# Fitting a nanobody to a PqqD family protein

A single asparagine links a strand to a helix on the surface of the target, a PqqD family protein from Alteromonadaceae. Around it lie tyrosines, leucines and acidic side chains, and this mixed surface faces the binder, a 118-residue nanobody.

Target sequence: MPNKPNAVKLAESALVQKVSEEMVILDVNNGQYYTLNEVAADMVELVRLGSSTDEIVNAICSQYDAKESEVEADLHALLATLLDKQLVYSVD

Starting nanobody: EVQLVESGGGLVQAGGSLRLSCAASGSIAIISEMRWYRQAPGKQRELVASITSNGSTDYVDSVKGRFTISRDNAENTLYLQMNSLKPEDTAVYYCWDEGFMSPDGDYWGQGTQVTVSS

All structures and effects on binding described here are computed, not measured. Each mutant is made from and compared with the reference, the best design so far. Residues are numbered sequentially along each chain, not by an antibody scheme.

## 1. I30E

I30E, in the binder's CDR1 loop, leaves predicted affinity about the same and is not kept. The isoleucine rests against target E70, and its backbone hydrogen-bonds to target D74. Glutamate preserves both contacts and adds packing against D74, but brings a negative charge close to E70. The gain and the repulsion may cancel.

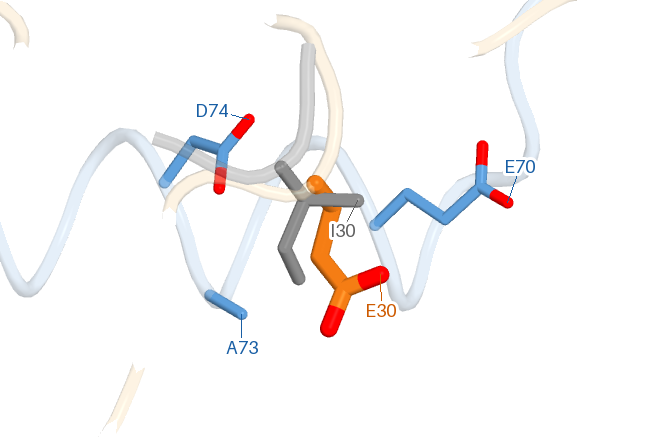
I30E beside target E70, A73 and D74, with the old side chain in gray, the new one in orange and target residues in blue. In every panel, a dashed line is a polar contact in that particular model; the text goes by what most predictions agree on, which may be fewer bonds.

## 2. I30N+P103Y

The mutant I30N+P103Y is predicted to bind more weakly. In the reference, I30 touches target E70, while P103 in CDR3 lies against target Y34. The mutant cannot be placed reliably on the target, so its contacts offer no explanation, and neither change can be singled out.

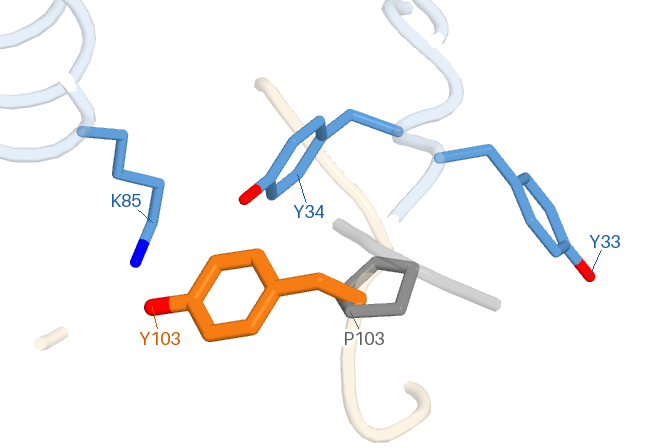
P103Y with target Y33, Y34 and K85.

## 3. A29L

With A29L in CDR1, the prediction is essentially unchanged. Alanine only grazes target D74, whereas the longer leucine packs against it. Extra hydrocarbon beside a carboxylate apparently offers little, and the starting design remains the reference.

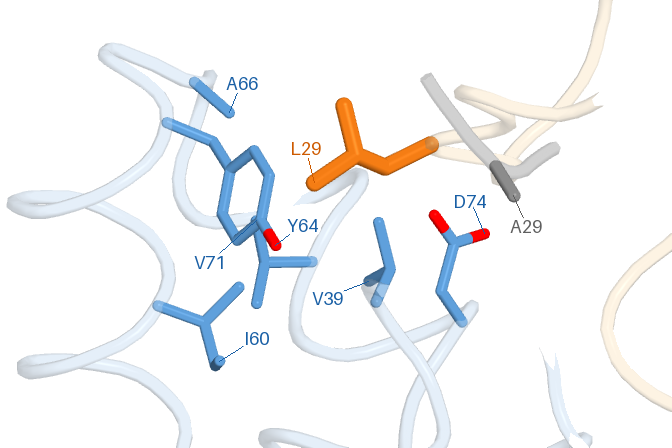
A29L near target V39, Y64, V71 and D74, with the old binder laid onto the new pose.

## 4. P103L+G105Y

P103L+G105Y comes out far behind in the prediction. In the reference CDR3, P103 meets target Y34 and G105 just brushes target T35. Proline restricts a backbone and glycine frees it, so replacing both may disturb the loop's shape, but the modelled complex is too uncertain to confirm this.

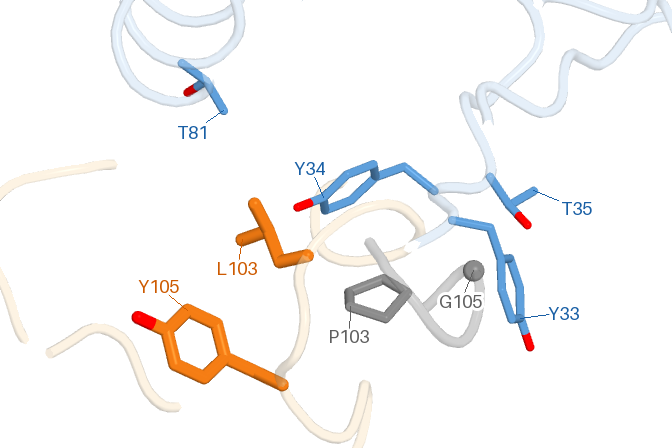
P103L+G105Y near target Y33, Y34, T35 and T81, with the mutant laid onto the reference pose.

## 5. F100L+S102Y

Predicted affinity is lower for F100L+S102Y, and the reference stands. The original CDR3 residues form main-chain hydrogen bonds with the target backbone, F100 with N37 and S102 with T35. The phenyl ring also sits against target A40, D74 and L78. No dependable structure emerges for the mutant, and the loss cannot be assigned to either change.

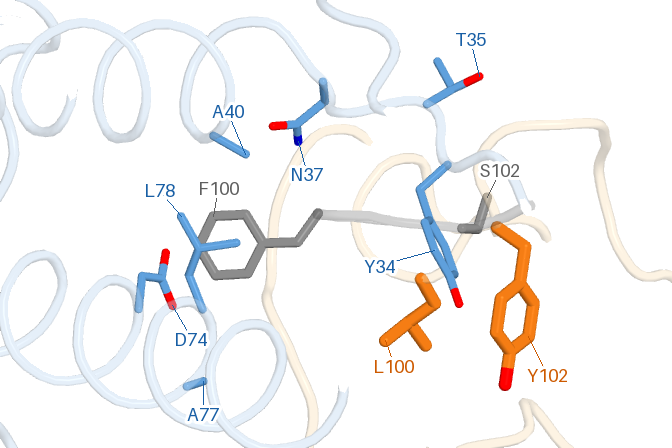
F100L+S102Y near target T35, N37, A40 and L78, with the mutant laid onto the reference pose.

## 6. I30K+E98H

I30K+E98H is predicted to bind more tightly and becomes the reference. In CDR3, E98 merely leans on target N37. Histidine lies along target T35, L36 and N37 and hydrogen-bonds to both the side chain and the backbone of T35.

In CDR1, K30 gives up the isoleucine's contacts without forming steady new ones, while binder S27 gains a hydrogen bond to target D74. The contacts suggest that histidine matters more, although the changes are not separated here, and both also make the binder less negative near an acidic surface.

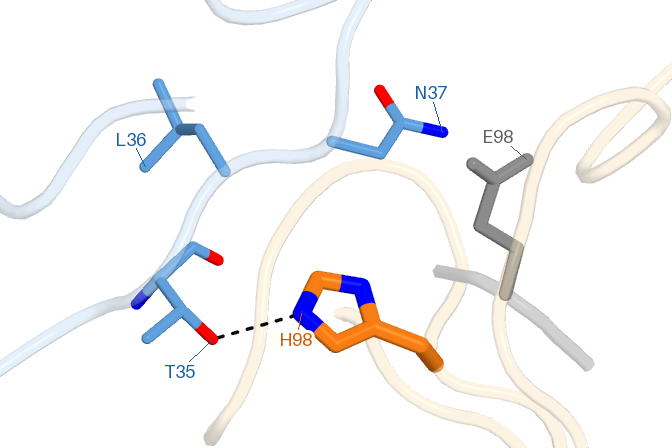
E98H with target T35, L36 and N37.

## 7. M101I+S102L

The CDR3 pair M101I+S102L comes out level in the prediction and is set aside. M101 reaches target Y34, L36, L78, T81 and L82, but isoleucine here reaches only Y34 and L36. L102 keeps the main-chain pairing with target T35 while losing a further hydrogen bond to that residue. Elsewhere, binder I28 gains contact with target V39, and binder D104 parts from target K85. The interface seems to tolerate this exchange.

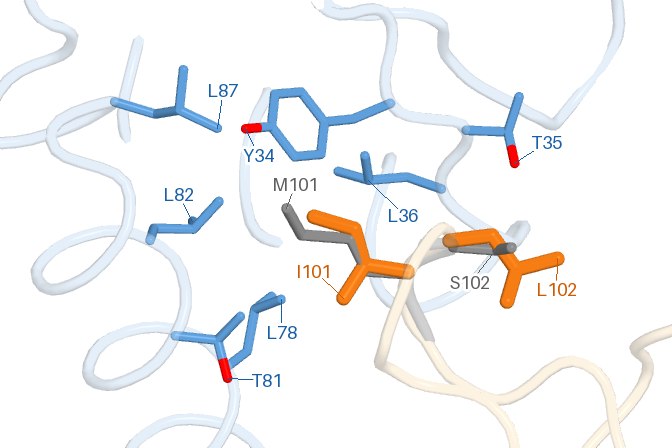
M101I+S102L with target Y34, T35, L36, L78, T81 and L82.

## 8. F100L+M101I

F100L+M101I is predicted to stabilize the complex, and both changes are carried forward. L100 retains the main-chain bond to target N37 and the packing against V39, A40 and D74. It also touches target L78, which F100 does not reach in the current reference. I101 keeps the methionine's partners except target L82, and binder I28 again meets target V39.

The branched side chains may fit this largely nonpolar patch well together. Each change has appeared with another partner without benefit, which suggests that their value depends on their neighbors.

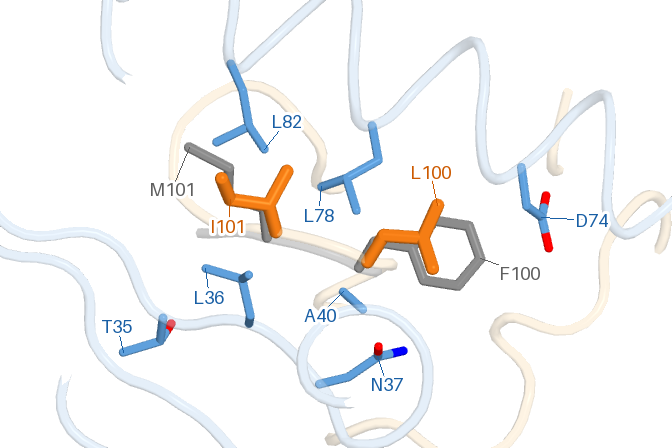
F100L+M101I with target L36, N37, A40, D74, L78 and L82.

## 9. S102P

The S102P mutant is expected to be a much weaker binder. S102 uses its backbone to hydrogen-bond with target T35. Proline has no amide hydrogen and constrains the chain, so it probably disrupts this pairing, although no trustworthy model of the complex shows the effect.

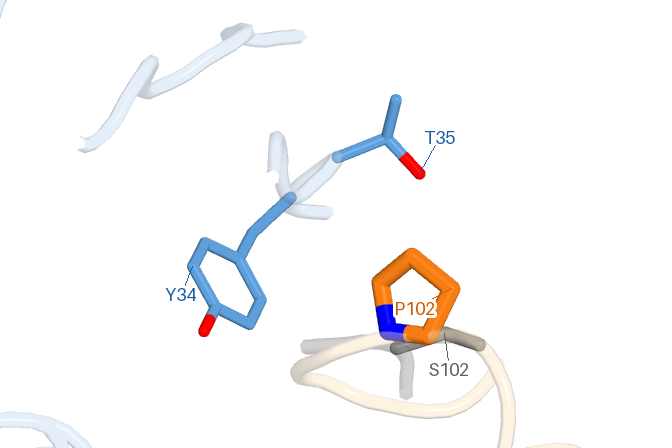
S102P with target Y34 and T35.

## 10. G99V+L100H

Predicted affinity falls sharply with G99V+L100H. Both original CDR3 residues bond to target N37 through their backbones, and L100 also covers the patch around target A40 and L78. Valine may crowd the loop, and histidine may be too polar for that patch. The mutant's placement is uncertain, so either or both could apply.

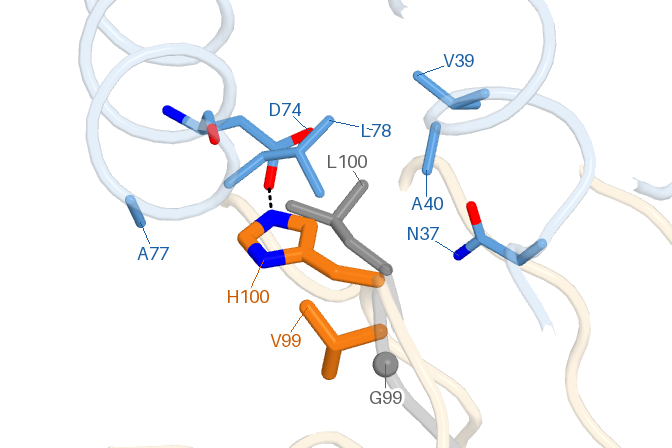
G99V+L100H with target N37, V39, A40, D74 and L78.

## 11. L100P

L100P is predicted to destabilize the complex. The main-chain bond to target N37 survives, but the packing against target V39, A40, D74 and L78 disappears. Position 100 therefore appears to need a side chain long enough to reach those helical residues.

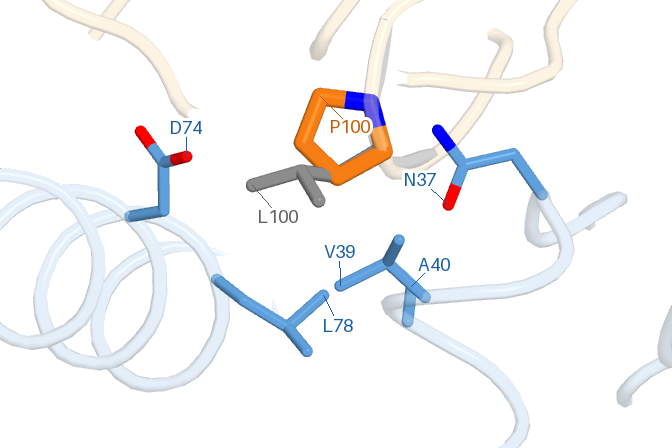
L100P with target N37, V39, A40, D74 and L78.

## 12. S53Q+G99V

For S53Q+G99V, predicted affinity is far lower. In the reference, S53 in CDR2 hydrogen-bonds to target E22, and the G99 backbone to target N37. The new contacts cannot be assigned with confidence. Both mutants containing G99V fare very poorly, which casts suspicion on the valine, though it is never tested alone.

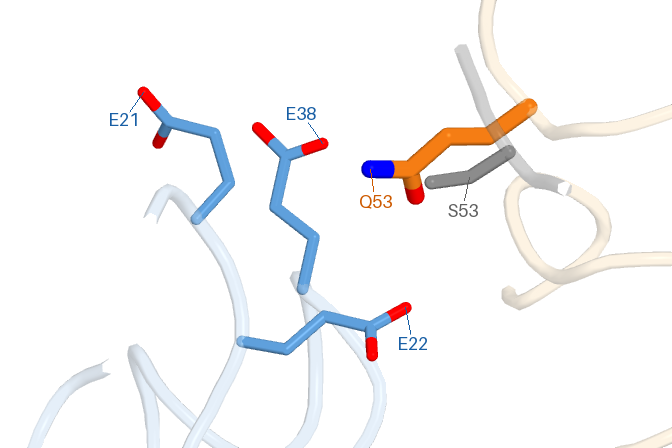
S53Q with target E21, E22 and E38.

## 13. I101R

The I101R mutant is predicted to bind much more weakly. Isoleucine nestles among target Y34, L36, L78 and T81, a mostly hydrophobic group with no acidic partner for arginine. The cost of burying a charge is a likely cause, inferred from the reference because the mutant has no well-defined pose.

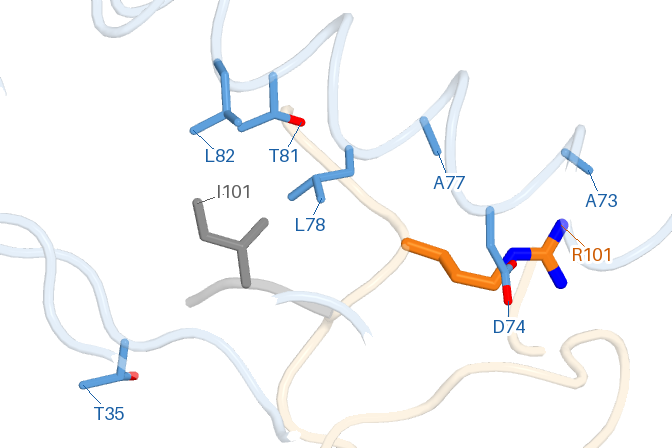
I101R near target D74, L78, T81 and L82, with the mutant laid onto the reference pose.

## 14. I31Y

I31Y, in CDR1, comes out ahead in the prediction and becomes the reference. Isoleucine touches only target Y64. Tyrosine keeps that contact, extends to target E38 and V39, and hydrogen-bonds to the backbone of D65. A broad ring with a polar tip seems well suited to this mixed surface.

Other contacts shift too. Binder S27 gains packing against target A66 and hydrogen bonds to K67 and E70, while binder I28 and S53 lose their hydrogen bonds to target D74 and E22, respectively.

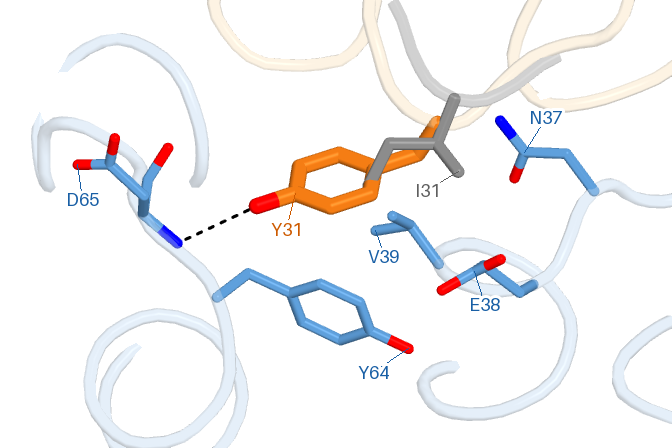
I31Y with target E38, V39, Y64 and D65.

## 15. H98S

H98S is predicted to destabilize the complex severely. Histidine hydrogen-bonds to target T35 and lies against T35 and L36, whereas serine makes no lasting contact. Binder Y31 also loses touch with target E38, and binder S102 loses a hydrogen bond to T35. Serine is probably too short to reach the strand, which supports an important role for histidine in mutant 6.

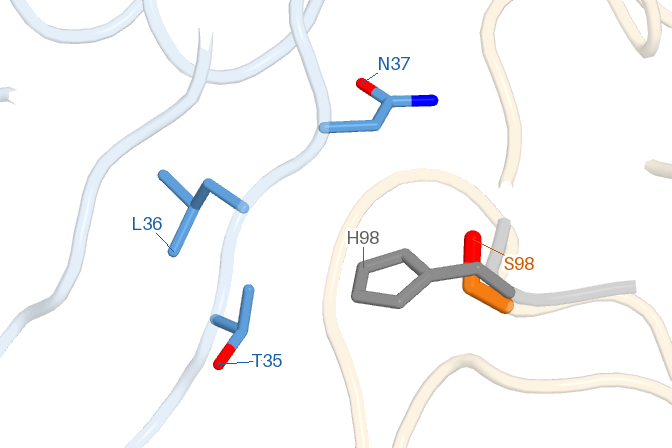
H98S with target T35, L36 and N37.

## 16. S102W

With S102W, the nanobody is expected to be a stronger binder, and the change is kept. Tryptophan preserves the main-chain pairing with target T35, drops the additional hydrogen bond there and gains no steady side-chain contact. The contacts do not explain the improvement.

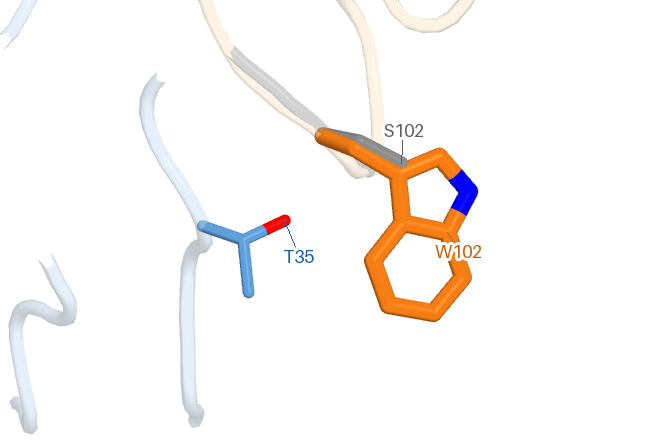
S102W with target T35.

## 17. K30H

Predicted affinity is lower with K30H, so lysine stays. Although K30 has no steady partner when first introduced, in the current reference it forms a salt bridge with target D65. Histidine, shorter and mostly uncharged, loses it. Binder S27 also loses its packing against target E70, and binder Y31 its contacts with target E38 and D65, so the bridge may help hold CDR1 in place.

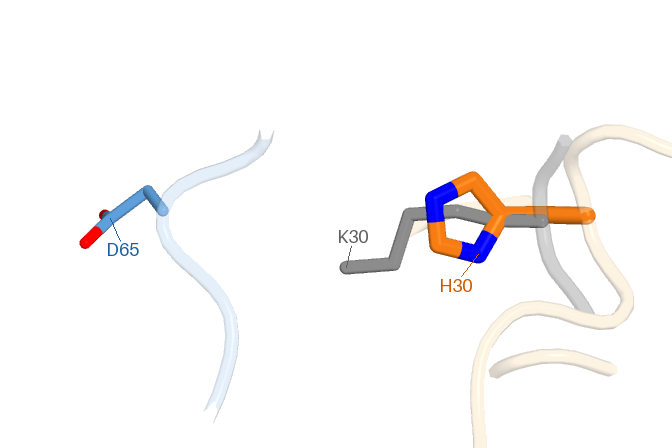
K30H with target D65.

## What this target wants from a binder

The best design is mutant 16, which carries I30K+I31Y+E98H+F100L+M101I+S102W. Its predicted affinity is far higher than that of the starting nanobody, and its interface is modelled with confidence.

Final nanobody: EVQLVESGGGLVQAGGSLRLSCAASGSIAKYSEMRWYRQAPGKQRELVASITSNGSTDYVDSVKGRFTISRDNAENTLYLQMNSLKPEDTAVYYCWDHGLIWPDGDYWGQGTQVTVSS

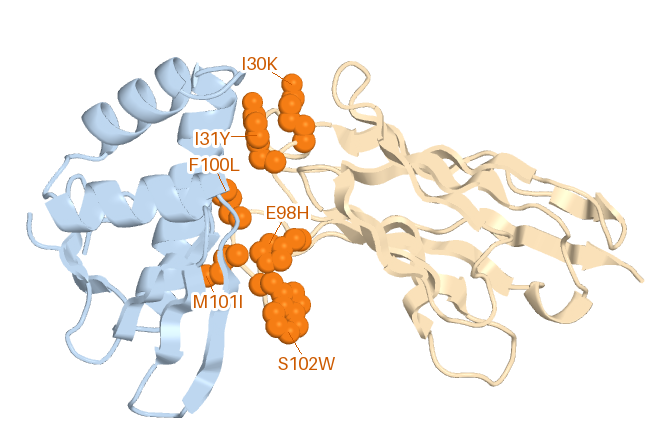
The whole final complex, with the target in pale blue, the binder in pale orange and side chains that differ from the start as orange spheres.

The predictions favor a CDR3 whose backbone, at positions 99, 100 and 102, hydrogen-bonds to target N37 and T35. They favor histidine at 98 to reach T35, and the aliphatic pair L100 and I101 to cover the patch around target L36, A40 and L78. Tryptophan is preferred at 102, for reasons the contacts leave open. Beyond it, binder P103 rests on target Y34, and binder D104 pairs with target K85. In CDR1, the predictions favor tyrosine at 31 against target V39 and Y64, and lysine at 30 opposite target D65.

They disfavor proline at 100 or 102, arginine in the nonpolar site at 101, and a side chain as short as serine at 98. G99, P103 and G105 also seem best left alone, although that evidence comes only from paired changes.